Nanobody variants against a Coriobacteriia toxin

The target was a toxin from Coriobacteriia, possibly a single domain of it: MPDKVAERWKIEAVLALVRAVPYERFVIAGLGNPQGKTRRFMQLVGFGGRQVHETVCGLRVSDYSAGPLPDDKGRPHDVWVFGTYVPAFEVYVKLAVFFSSGSAQAVCVSFHEAEYRLSYPYRREVPKLV

The starting nanobody, numbered sequentially along the chain, was: EVQLVESGGGLVQAGGSLRLSCAASGFTFDVLYSGWYRQAPGKQRVVVASIFKSGSTNYANSVKGRFTISRDNAKNTVYLQMNSLKPEDTAVYYCARPDKSETVSSVSWGQGTQVTVSS

Modelled complex:
């Protein structure tokens, strides 16, 4: 049996919360690691933190791939997997969204080239990559 | 369906300048950013410059200070001003952008314009 697909309204709610997080509260994990996939991919495509934030804020329900899922490093917040495109690449995006100190918080846990084609339960057409 | 058409390529001597244009027509989805990419013979297509909806820009290190990306939203057109051209800038230049809707996530590419820089 395939994993359960989250209801559309839950994905919409998660994305609305992500969009409500301004850049100063938006965390990109792993930037301190020069060998990390996210840092290396950002360098490859010329994205800084603001471009990653803007890309994440542009995600739609059609970009949803999986989640909610437990964090694979045991952090207390569920993660949500999306796919998007930086024209030459399918990009794996993993997000955690939660409240802390009375405000919505967002962590981009991953932002790097997908290692395999992602599934997109709410997408009618998957673009062809160059 | 969005169509992207590049123009402005050609043959130019090293040190010269060219201005590329990328005109978009057809349906417009929510456009997150637009970018210029290039592909030299036998190599992979790589990013040259991008301009985001917010107006922020990014450049490959090899072109910083020489190339400028800009956009005219009224004309639905993205530009690449290329100055101080070098033979290593020789490539087919493509514009591209991701387009999104509630049911579609797509990438639109132009057909490309050749830039040849002679020594």

All structures and binding effects came from building and scoring computer models, and none was measured.

The first variant changed serine 106 to arginine in the binder's CDR3, and predicted affinity increased sharply. Ser106 had no consistent contact with the toxin, and Arg106 only grazed target Pro127. Elsewhere in the loop, Glu102 gained contact with target Arg60 and a backbone hydrogen bond with target Ser62, while Ser105 lost its hydrogen bonds to target Asp63 and Arg123. The benefit may have come from a shift in the loop, since the arginine's own contact explained little. This variant became the incumbent, the design on which new mutations were made.

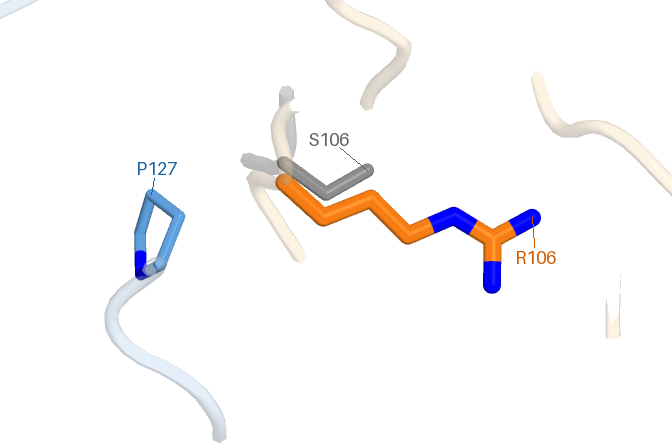
Serine 106 to arginine near target Pro127, with the old side chain in gray, the new one in orange and the target in blue. Each close-up shows one of several predicted models, with close polar atoms joined by dashes; some don't hold up in repeat predictions, and the text doesn't count them.

Mutating tyrosine 33 to glutamate in CDR1 caused a large predicted loss. Tyr33 had rested against target Phe47 and Pro87, and with glutamate the complex could not be modelled reliably. Burying a charge against that nonpolar patch was probably costly.

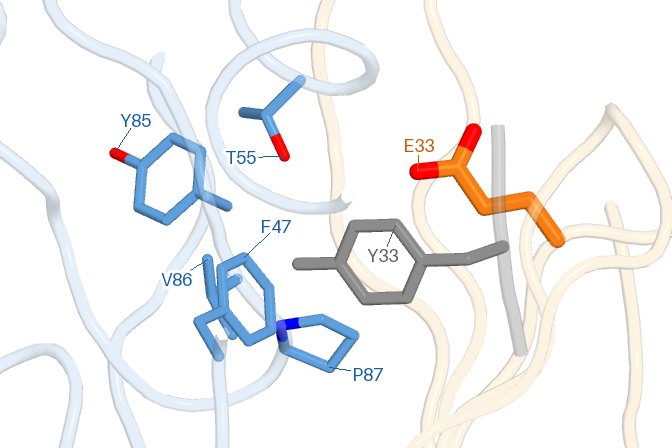
Tyrosine 33 to glutamate, with target Phe47, Tyr85 and Pro87.

Serine 105 to tyrosine, in CDR3, scored far below the incumbent. The serine had lain against target Arg123, whereas the tyrosine met target Tyr85 and Pro127 and hydrogen-bonded to the Tyr85 backbone. New hydrogen bonds formed elsewhere too, but binder Lys100 lost contacts with target Asp63 and Thr84, and binder Glu102 left target Arg60. The bulky ring seemed to gain its contacts by displacing the loop.

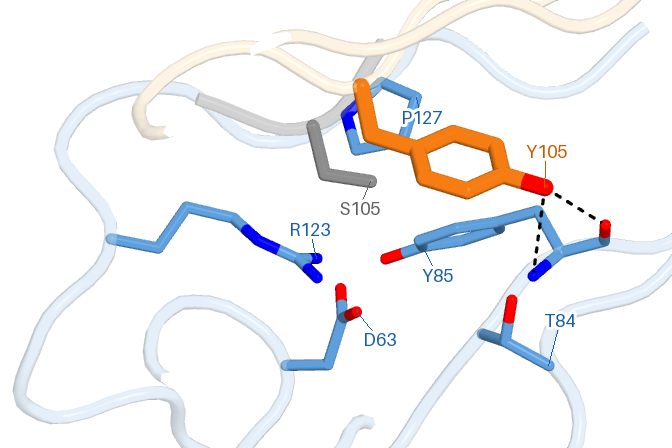
Serine 105 to tyrosine among target Asp63, Tyr85, Arg123 and Pro127.

A variant combining phenylalanine 52 to leucine in CDR2 with arginine 106 to lysine ranked far worse. Phe52 had nestled among target Phe47, Gln51 and Glu54, while Arg106 had only brushed the toxin. No dependable binding geometry emerged, and this pair alone could not show which mutation was responsible.

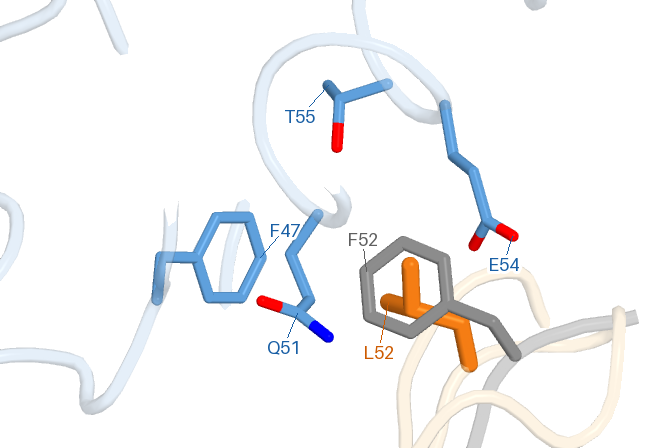
Phenylalanine 52 to leucine, with target Phe47, Gln51 and Glu54.

With phenylalanine 52 to threonine and serine 105 to isoleucine together, predicted affinity decreased steeply. The pair removed the ring beside target Phe47 and put a branched hydrocarbon where serine had met target Arg123. Either could have hurt, and the modelled complex was too uncertain to separate them.

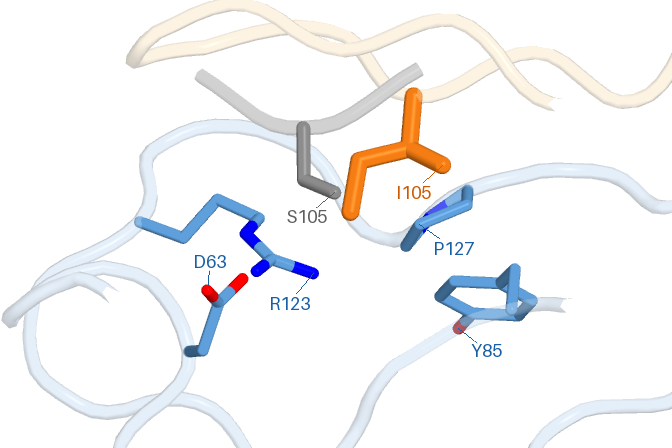
Serine 105 to isoleucine near target Asp63, Tyr85 and Arg123.

Phenylalanine 52 to tyrosine scored far below the incumbent. Although it added only a hydroxyl, the binder could no longer be placed with confidence. The space among target Phe47, Gln51 and Glu54 may have lacked room or a suitable partner for that polar group.

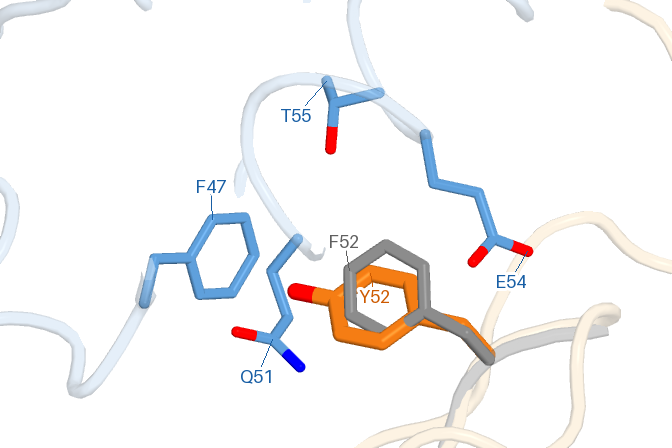
Phenylalanine 52 to tyrosine, laid onto the earlier design's pose, with target Phe47, Gln51 and Glu54.

On its own, phenylalanine 52 to leucine gave a large predicted loss. The binding geometry was again uncertain, so this mutation was enough to account for the earlier result with Lys106, whose own effect stayed unknown. Leucine is nonpolar but presumably could not reproduce the ring's broad, flat contact.

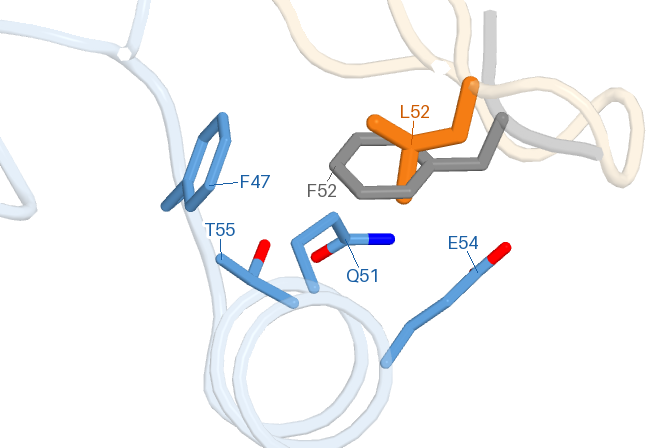
Phenylalanine 52 to leucine beside target Phe47, Gln51, Glu54 and Thr55.

The variant carrying serine 105 to glutamate ranked far worse. Glu105 turned the contact with target Arg123 into a salt bridge and hydrogen-bonded to target Thr84 and the Tyr85 backbone. However, it also sat close to the negatively charged target Asp63, and binder Glu102 lost its contacts with target Arg60 and Ser62. Repulsion and a disturbed loop probably outweighed the new bonds.

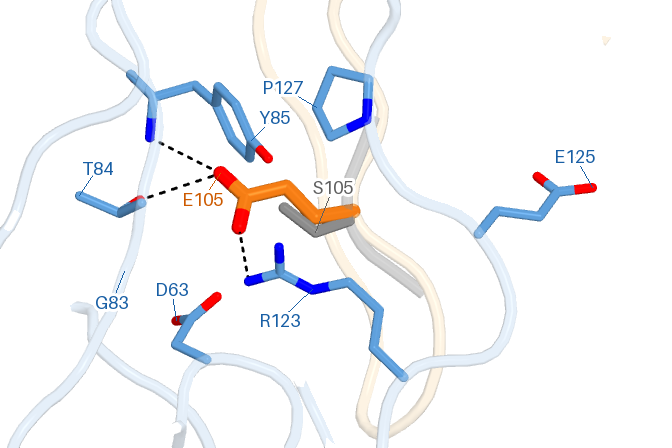
Serine 105 to glutamate among target Asp63, Thr84, Tyr85 and Arg123.

Changing arginine 106 to methionine decreased predicted affinity greatly. The long, uncharged replacement yielded no trustworthy model of the complex. Arginine's faint contact with target Pro127 did not explain an effect of that size.

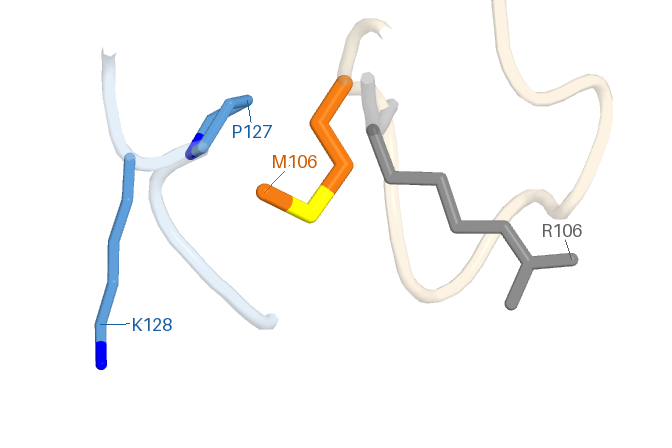
Arginine 106 to methionine near target Pro127 and Lys128.

Serine 105 to threonine scored below the incumbent, though by less than the earlier mutations there. Thr105 kept the contact with target Arg123, reached target Tyr85 and hydrogen-bonded to target Asp63 and Arg123. These contacts did not explain the loss, although the extra methyl group may have constrained the loop.

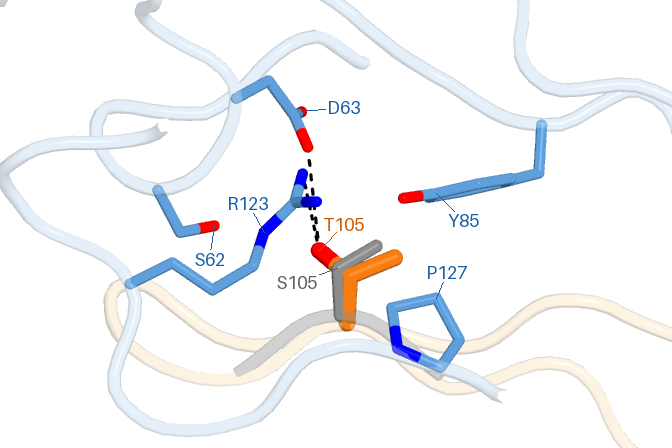
Serine 105 to threonine, with target Asp63, Tyr85 and Arg123.

Proline 98 to leucine, in CDR3, brought a predicted gain. Pro98 had touched target Pro87, whereas Leu98 leaned on target Tyr85, and binder Leu32 gained contact with target Gly58. A longer nonpolar side chain likely suited the aromatic surface, and removing proline may also have freed the backbone. The new incumbent carried Leu98 and Arg106.

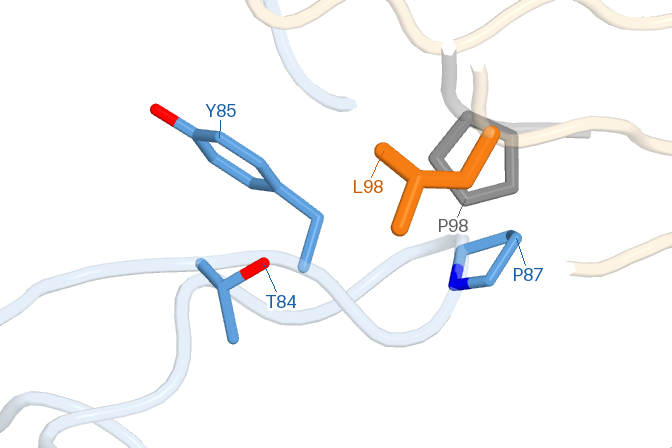
Proline 98 to leucine beside target Thr84, Tyr85 and Pro87.

Together, tyrosine 33 to leucine in CDR1 and threonine 103 to tyrosine in CDR3 ranked better. Leu33 stayed against target Pro87 but no longer reached target Phe47. Binder Asn58 picked up contact with that phenylalanine and a hydrogen bond to the backbone of target Val45, and binder Ser105 regained its bond to target Asp63. Like the threonine, Tyr103 lay against target Arg124 and shared a backbone hydrogen bond with it. Neither mutation was tested alone, so the gain belonged to the pair, and both joined the incumbent.

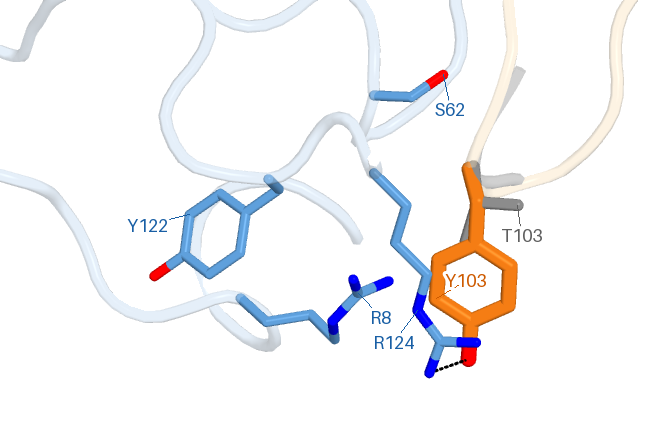
Threonine 103 to tyrosine, with target Arg8, Ser62, Tyr122 and Arg124.

Serine 34 to threonine, in CDR1, left predicted affinity about the same. Neither residue made lasting contact with the toxin. The backbone of binder Thr57 gained a hydrogen bond to target Gln51, while binder Ser105 lost its bond to target Asp63. The incumbent kept Ser34.

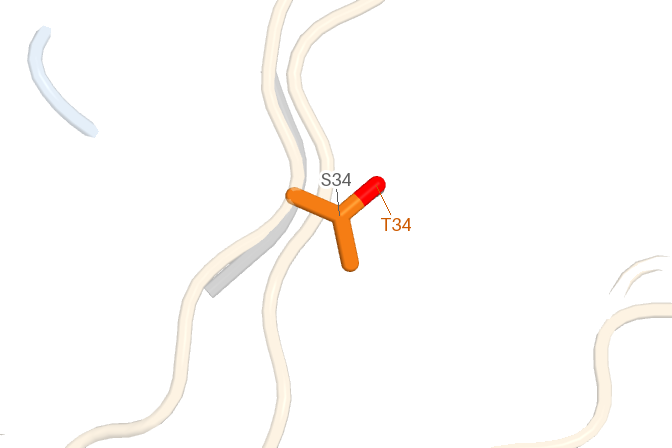
Serine 34 to threonine, with no target residue close enough to be drawn.

Mutating lysine 100 to phenylalanine in CDR3 produced a large predicted loss. Both side chains touched target Arg60, but only lysine formed a salt bridge with target Asp63 and a hydrogen bond to target Thr84. Binder Leu32 and Asn58 also lost contacts, although binder Trp109 gained a bond to the backbone of target Leu129. This polar site apparently favored the charged amine over a nonpolar ring.

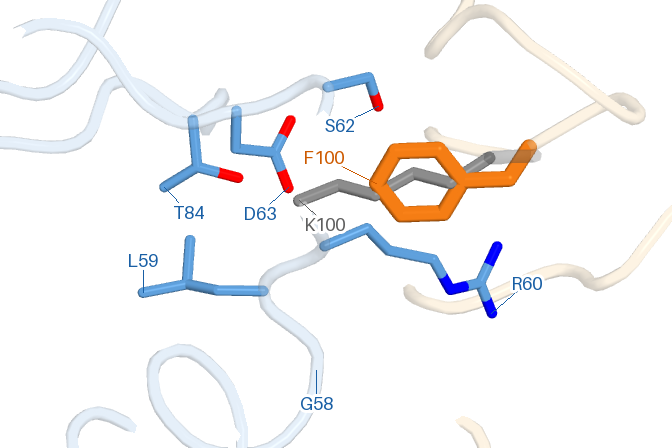
Lysine 100 to phenylalanine among target Arg60, Asp63 and Thr84.

Serine 56 to threonine, in CDR2, scored roughly level with the incumbent. Thr56 touched target Gln51 without the serine's hydrogen bond, while the backbone of binder Thr57 gained one to the same glutamine, perhaps compensating. The mutation was not kept.

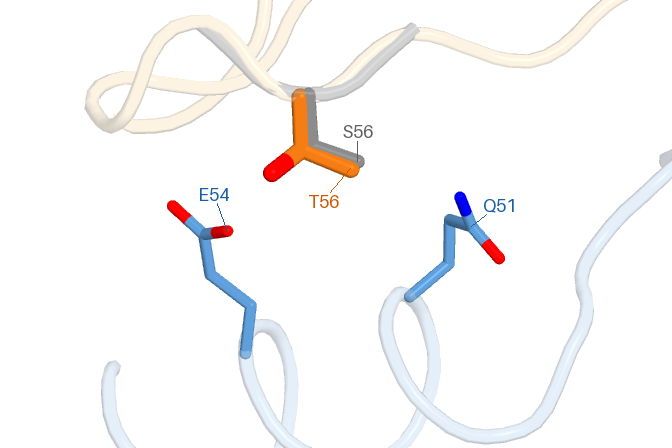
Serine 56 to threonine near target Gln51 and Glu54.

The best design overall combined tyrosine 33 to leucine, proline 98 to leucine, threonine 103 to tyrosine and serine 106 to arginine. It ranked far better than the starting nanobody, and its interface was predicted with confidence.

Its sequence was: EVQLVESGGGLVQAGGSLRLSCAASGFTFDVLLSGWYRQAPGKQRVVVASIFKSGSTNYANSVKGRFTISRDNAKNTVYLQMNSLKPEDTAVYYCARLDKSEYVSRVSWGQGTQVTVSS

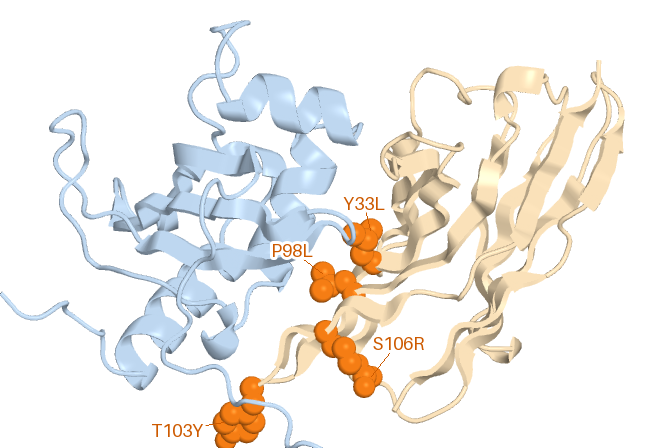
The whole final complex, with the target in pale blue, the binder in pale orange and the side chains that differ from the start as orange spheres.

Against this toxin, the predictions favored a binder that covered target Tyr85 and Pro87 with nonpolar and aromatic side chains, here Leu33, Tyr37, Ala96, Leu98, Val107 and Trp109. They favored phenylalanine at binder position 52, against target Phe47, Gln51 and Glu54, with the binder's Ser54, Ser56 and Asn58 supplying hydrogen bonds nearby. In CDR3 they preferred a positive Lys100 facing target Asp63, a small Ser105 beside target Asp63 and Arg123, and Arg106 despite its scant contact. Position 103 paired with the backbone of target Arg124 as either threonine or tyrosine. The predictions argued against a negative charge at binder position 33, anything larger than serine at 105, nonpolar replacements at 100 or 106, and even close relatives of phenylalanine at 52.